# Mutations in a minibinder against a Streptomyces cyclase

Target, a Streptomyces cyclase or one domain of it: MYVLRVEHSVPEYEAWKRAFDGDPLGRGAVGVRAYRVMRPVGDPGRVLIDLDFDDREPAERMLIRLRELWSRLPAATPPPDGELTEVMETGRY

Starting minibinder, 63 residues: SEEEREEIARQKAIIQYIMEMIKADIRKFKREGTPASKEMVKELEEHYREEYRLYLIAKAKLQ

Here is the predicted structure of the unmutated complex.
């Protein structure tokens, strides 16, 4: 299981959320099985997004597509960043 | 074709994402109000207009 972790600066959460809901890359079709949208408790100007994949290759392709998309944002906007991670352990208490 | 319509719809969604982010930046820099921020707003408004032109082209192709 793989998680693509994305950080995005969002001066206006609602504006970003409208864009996210437009699903510009077709999350389900490209292999995203589930996602989480999170805001740092002390920092409402950011969002963190986890995108869960079963396989590594679709996650790698999506990161490439996201970097291409982010390169089209204005230079004055801090670029989003993404990191592909592998889930090594999951636990509950 | 159905593939072509899906690709045009995807491009439209990408343009909409970019436009939303430009609008948010414009609002942010207008609130700052400095001379540098005002120049940045002019650049962002030009970028928005170009993206809006592309948006209208994609929208027309889907109708």
């Amino acid at each position: 299981m793989y998680v693509l972790r994305v950080e995005h600066s969002v001066p206006e959460y609602e504006a970003w959320k409208r864009a996210f809901d437009g699903d510009p890359l077709g999350r389900g079709a490209v292999g995203v099985r589930a996602y989480r949208v999170m805001r740092p408790v002390g920092d409402p100007g950011r969002v963190l997004i986890d995108l869960d994949f079963d396989d590594r290759e679709p996650a790698e392709r999506m990161l490439i597509r996201l970097r291409e998309l982010w390169s089209r944002l204005p230079a004055a906007t801090p670029p989003p960043d993404g990191e592909l991670t592998e889930v090594m352990e999951t636990g509950r208490y | 074709s159905e593939e072509e319509r899906e690709e045009i719809a995807r491009q439209k969604a990408i343009i909409q994402y970019i436009m939303e982010m430009i609008k948010a930046d414009i609002r942010k820099f207008k609130r700052e109000g400095t001379p540098a921020s005002k120049e940045m707003v002019k650049e962002l408004e030009e970028h928005y207009r170009e993206e809006y032109r592309l948006y209208l082209i994609a929208k027309a192709k889907l109708q």

The target site combines nonpolar residues (Trp16, Ala19, Pro24, Leu69, Leu73), charged residues (Glu12, Arg18, Arg72) and a loop carrying Pro74, Ala76 and Thr77. The binder's first helix supplies most of the starting interface, while its second meets that loop and target Arg72.

All structures and binding outcomes here are computed, not measured. Each variant is built on the current lead, initially the starting design. Residues belong to the binder unless assigned to the target.

## Glutamine 11 to aspartate, isoleucine 14 to leucine, arginine 31 to tyrosine

When these mutations are applied, binding is expected to weaken, so they are dropped. Tyr31 gives up the salt bridge that Arg31 makes with target Glu12, a plausible cause. Leu14 keeps target Leu69 and adds target Pro24, while Asp11 finds no steady partner.

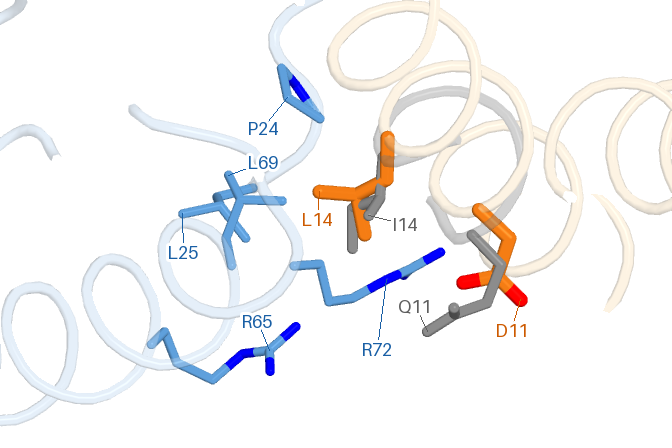
Isoleucine 14 to leucine and glutamine 11 to aspartate near target Pro24, Leu69 and Arg72, with old side chains gray, new ones orange and target residues blue. Only one of the repeated predictions is pictured each time, with dashes for its possible hydrogen bonds; the text follows the consensus of the predictions, so the two can differ.

## Methionine 21 to leucine, glutamate 51 to phenylalanine

With this pair, modelled binding drops sharply, and the starting design stays. In that design, Met21 rests against target Trp16 and Leu73, and Glu51 pairs with target Arg72. Phenylalanine cannot form that salt bridge, but the variant has no reliable bound structure, leaving the cause unresolved.

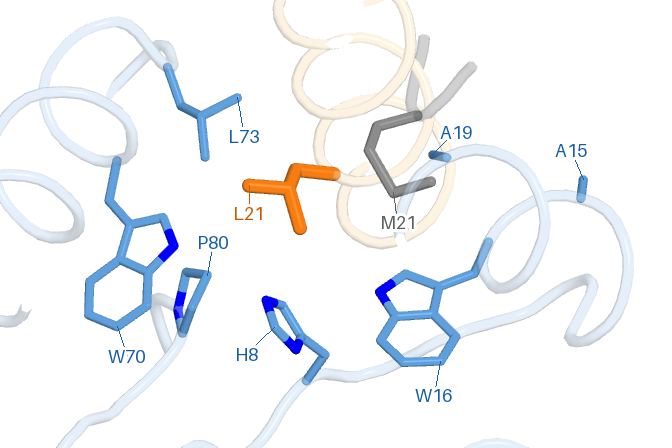
Methionine 21 to leucine near target Trp16, Ala19 and Leu73.

## Glutamine 11 to glutamate, isoleucine 18 to leucine

Compared with the current lead, this variant is predicted to enhance affinity, and it takes over. Unlike Gln11, Glu11 forms a salt bridge with target Arg72, perhaps reaching where the shorter aspartate could not. Leu18 keeps isoleucine's contact with target Arg72 and adds nonpolar target Leu73. Either mutation could account for the gain.

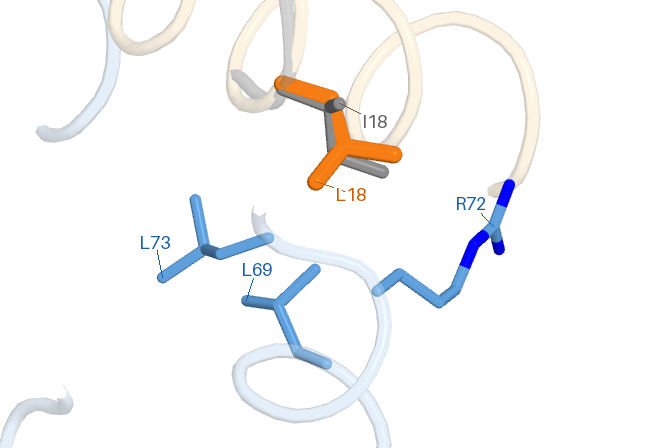
Isoleucine 18 to leucine beside target Leu69, Arg72 and Leu73.

## Methionine 21 to leucine, aspartate 25 to valine, histidine 47 to aspartate

Once these mutations are made, predicted binding strengthens, and all are carried forward. Leu21 touches target Ala19 as well as target Trp16 and Leu73. Val25 trades a hydrogen bond to target Thr77 for packing, possibly sparing the cost of burying a charge, and Asp47 stays against target Pro74.

Tyr17 also switches its hydrogen bond from target His8 to target Trp70. Leucine's acceptance here suggests that Phe51 is the liability in the earlier pair.

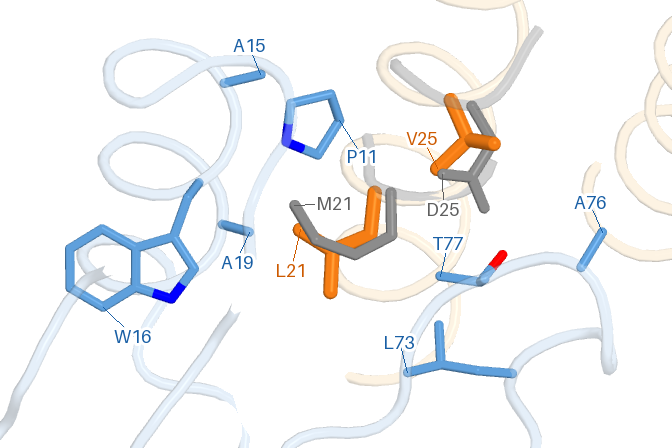
Methionine 21 to leucine and aspartate 25 to valine near target Trp16, Ala19, Leu73 and Thr77.

## Arginine 10 to aspartate, glutamate 20 to serine

Computed binding falls steeply with this pair, which is discarded. Glu20 lies against target Arg18 and Ala19 and pairs with the arginine's charge, whereas the short, neutral Ser20 only grazes the alanine. Position 10 merely brushes target Pro24 either way, so the lost salt bridge is the likelier cause.

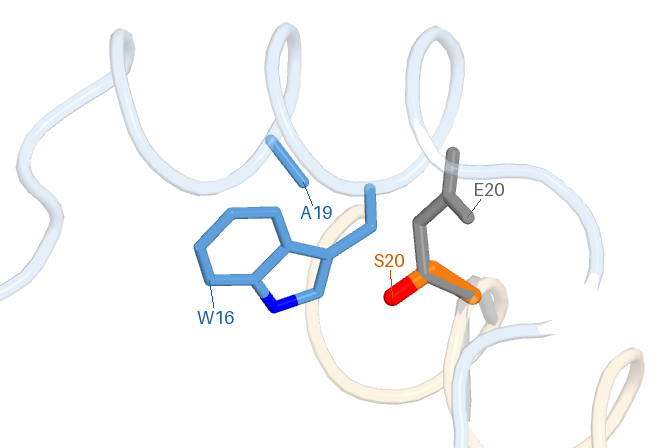
Glutamate 20 to serine near target Trp16 and Ala19, with the old binder overlaid on the new pose.

## Leucine 21 to tyrosine, methionine 40 to isoleucine

Relative to the current lead, this variant is predicted to reduce affinity greatly and is set aside. Tyr21 hydrogen-bonds to target Thr77 and the backbone of target Ser9 but leaves target Trp16 and Ala19, suggesting that polar bonds compensate poorly for lost nonpolar packing. Ile40 also retains little of methionine's contact with target Ala76.

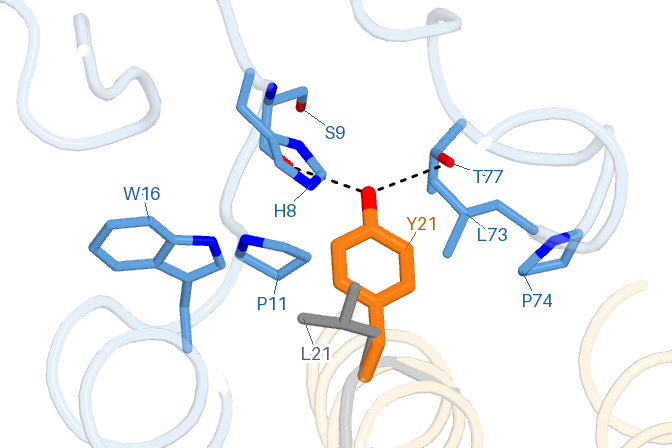
Leucine 21 to tyrosine among target Ser9, Trp16 and Thr77.

## Isoleucine 14 to glutamate, leucine 21 to methionine, lysine 28 to phenylalanine

When these mutations are introduced, binding is expected to weaken markedly, and none is kept. Glu14 gains a salt bridge to target Arg65 but puts a charge beside nonpolar target Leu69, and Glu11 loses its bridge to target Arg72. Met21 exchanges target Ala19 for target Ala15, while Phe28 only skims target Pro11, lysine's partner. Any of these could contribute.

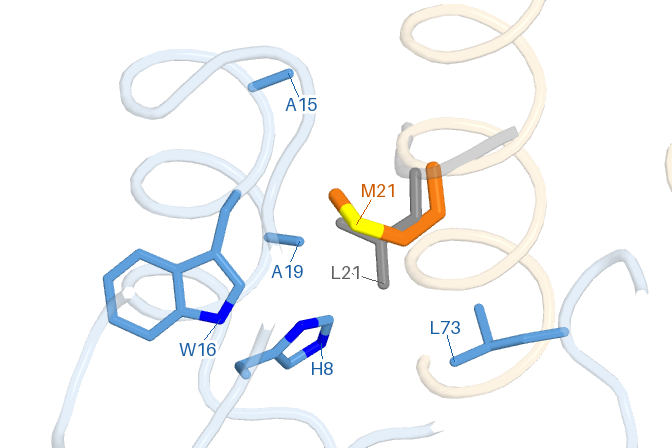
Leucine 21 to methionine near target Ala15, Trp16 and Ala19.

## Arginine 27 to lysine, lysine 28 to asparagine

Modelled binding drops sharply here, so the current lead stands. Lys27 still touches target Glu12 but loses the salt bridge, while remaining near the like charge of target Arg18. Asn28 keeps target Pro11, and the binder shifts position. Arginine's reach and geometry may therefore matter beyond its charge.

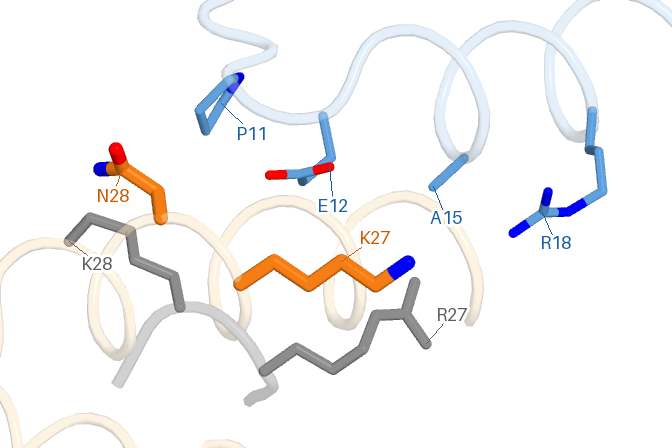
Arginine 27 to lysine and lysine 28 to asparagine near target Pro11, Glu12 and Arg18.

## Alanine 13 to asparagine, alanine 24 to histidine, phenylalanine 29 to valine

Against the current lead, this set is predicted to lower affinity substantially and is dropped. Asn13 adds a hydrogen bond to the backbone of target Gly22, and Val29 loses a marginal contact with target Ala76. His24 meets target Val10 and Pro11 instead of target Glu12. Its bulk may displace the helix, since Tyr17 leaves target Ala19 and Leu69.

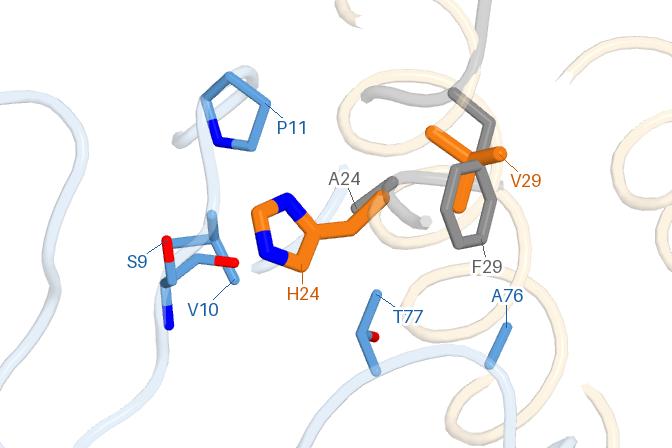
Alanine 24 to histidine and phenylalanine 29 to valine near target Val10, Pro11 and Ala76, with the old binder overlaid on the new pose.

## Tyrosine 17 to leucine, phenylalanine 29 to isoleucine, methionine 40 to phenylalanine

With these mutations applied, predicted binding weakens severely, and the current lead remains. No dependable bound arrangement emerges. Tyr17 ordinarily spans target Ala19, Pro24 and Leu69 and hydrogen-bonds to target Trp70. Leucine lacks both ring and hydroxyl, making it a suspect, although the other mutations, near target Ala76, may contribute.

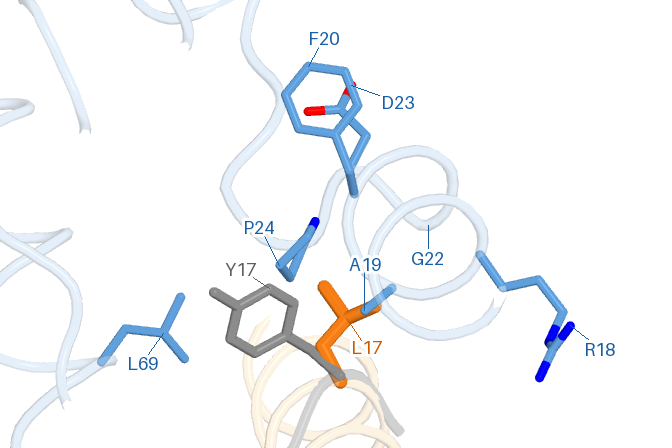
Tyrosine 17 to leucine near target Ala19, Pro24 and Leu69, with the variant overlaid on the earlier pose.

## Leucine 21 to tyrosine, leucine 44 to tryptophan

Computed binding declines steeply, and the pair is discarded. Tyr21 again bonds to target Thr77 and abandons target Trp16 and Ala19, while Tyr17 loses its bond to target Trp70. Trp44 preserves leucine's contacts with target Pro74 and Ala76, so suspicion falls mainly on Tyr21.

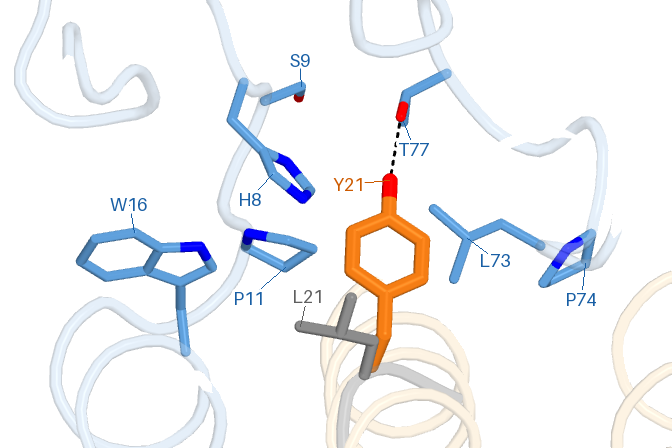
Leucine 21 to tyrosine near target His8, Trp16 and Thr77.

## Leucine 18 to isoleucine, valine 25 to alanine, aspartate 47 to asparagine

Compared with the current lead, this variant is predicted to reduce affinity greatly and is not kept. Ile18 exchanges target Arg72 for target Leu69, while Ala25 and Asn47 keep their partners. Elsewhere, Glu20 loses its salt bridge to target Arg18 and Tyr17 leaves target Ala19, suggesting that conservative mutations can disturb contacts along the helix.

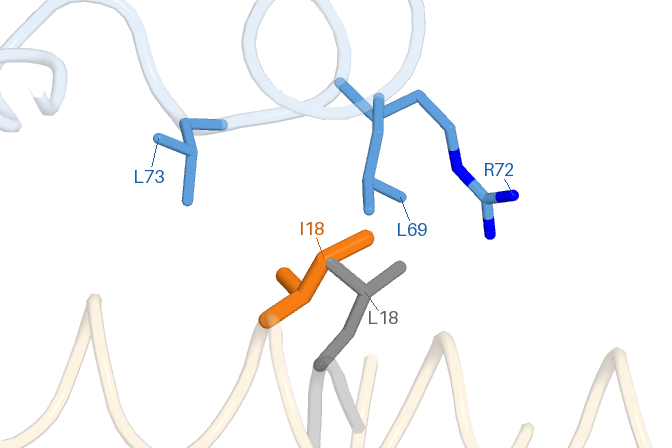
Leucine 18 to isoleucine beside target Leu69, Arg72 and Leu73.

## Alanine 13 to arginine, lysine 23 to glycine

When this pair is applied, binding is expected to strengthen, and the variant becomes the current lead. Arg13 rests on target Pro24 as alanine does, and position 23 has no steady target contact before or after. The contacts do not explain the gain.

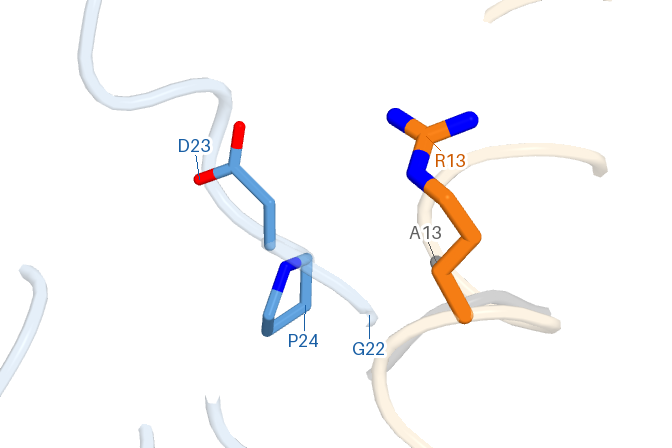
Alanine 13 to arginine beside target Gly22, Asp23 and Pro24.

## Isoleucine 22 to valine, glutamate 39 to lysine

Modelled binding falls sharply, and neither mutation is retained. In the current lead, Ile22 sits against target Pro74 and Glu39 has no steady target partner. A smaller side chain or the charge reversal could be responsible, but the variant cannot be placed reliably on the target.

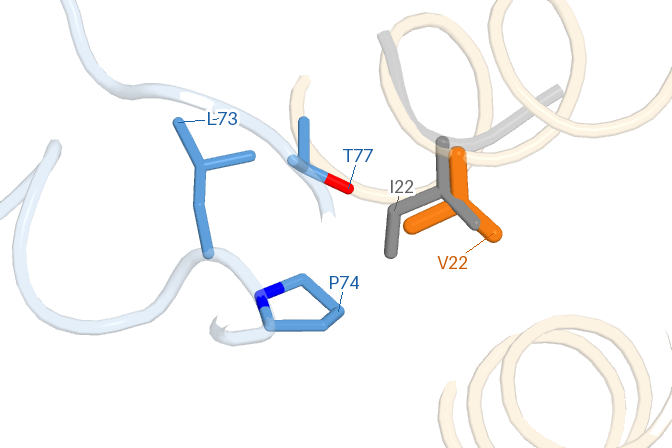
Isoleucine 22 to valine near target Pro74, with the variant overlaid on the earlier pose.

## Glutamate 2 to arginine, glutamine 16 to glutamate, glutamate 50 to serine

Relative to the current lead, these mutations are predicted to reduce affinity and are dropped. None of these positions steadily touches the target in either design, so the contacts offer no explanation.

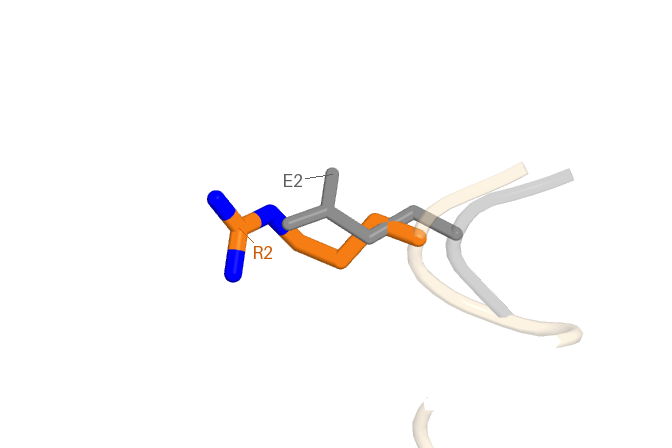
Glutamate 2 to arginine, with no target residue close enough to draw.

## Isoleucine 22 to valine, serine 37 to alanine, lysine 61 to leucine

Once these mutations are made, predicted binding weakens, and the current lead stays. Val22 still meets target Pro74, while positions 37 and 61 remain outside the interface. Valine, a carbon smaller than isoleucine, may cover the proline ring less fully.

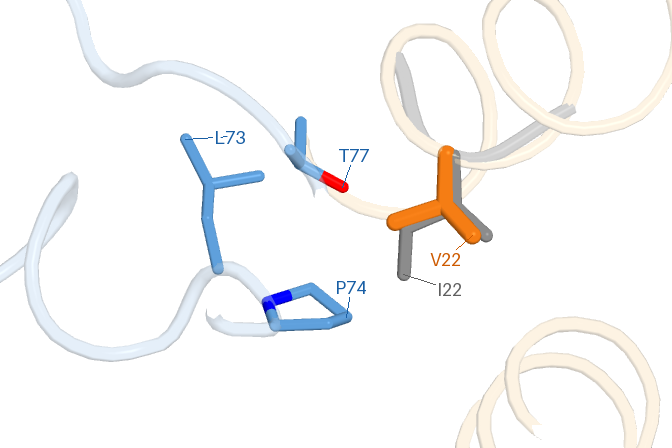
Isoleucine 22 to valine beside target Leu73, Pro74 and Thr77.

## Glutamate 20 to isoleucine, leucine 21 to tyrosine, phenylalanine 29 to tyrosine

Computed binding drops steeply, and the variant is set aside. Ile20 keeps target Ala19 but cannot pair with target Arg18. Tyr21 retains target Trp16 this time yet again lacks target Ala19, and Tyr29 makes no steady contact. The binder shifts and Tyr17 loses target Trp70, so lost charge pairing and added bulk may both contribute.

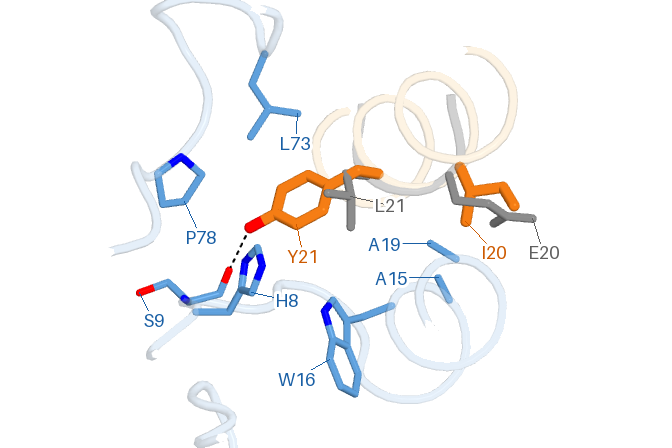
Leucine 21 to tyrosine and glutamate 20 to isoleucine near target Ser9, Trp16 and Ala19.

## Isoleucine 22 to valine, lysine 61 to leucine

Against the current lead, this pair is predicted to lower affinity and is not kept. The loss therefore does not require Ala37. Val22 stays on target Pro74, Leu61 has no steady partner, and Tyr17 loses its packing against target Trp70. Valine is the likelier cause, though it is never tested alone.

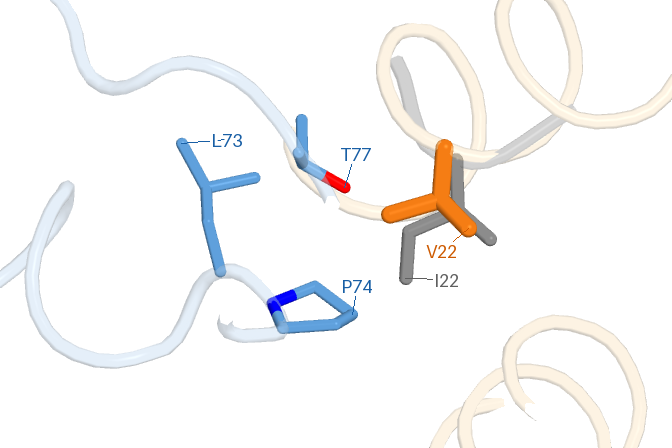
Isoleucine 22 to valine near target Leu73, Pro74 and Thr77.

## The best design and what the target favors

The best design carries Glu11, Arg13, Leu18, Leu21, Gly23, Val25 and Asp47. It is predicted to bind far better than the starting design, and its interface is modelled with confidence.

Final sequence: SEEEREEIAREKRIIQYLMELIGAVIRKFKREGTPASKEMVKELEEDYREEYRLYLIAKAKLQ

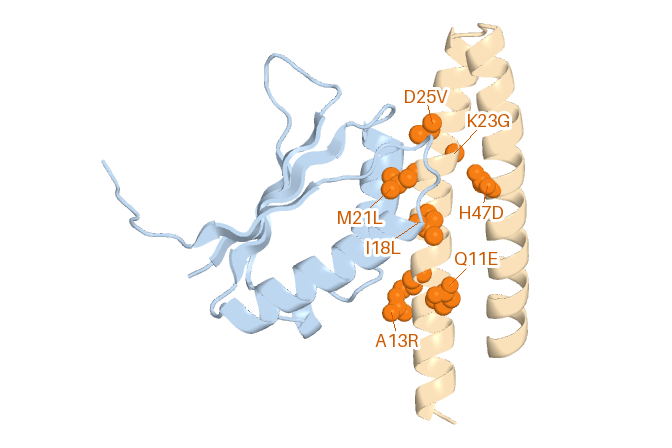
The final complex, with the target pale blue, the binder pale orange and side chains that differ from the start as orange spheres.

Because the mutations come in groups, preferences at single positions are inferences. The predictions favor a largely nonpolar face on the first helix. At its centre, Tyr17 covers target Ala19, Pro24 and Leu69 and hydrogen-bonds to target Trp70, while Leu21 fits against target His8, Trp16, Ala19 and Leu73. Aliphatic Ile14, Leu18, Ile22 and Val25 follow the target from Leu69 to Thr77, and Ala24 stays small. From the second helix, Met40, Leu44 and Asp47 rest against the target's loop.

Around this core, the predictions favor salt bridges from Glu11 to target Arg72, Glu20 to target Arg18, and Arg27 and Arg31 to target Glu12. They disfavor variants that break these pairs, replace Tyr17 with leucine, shorten Ile22, or put a bulky ring at position 21 or 24, even when new hydrogen bonds form.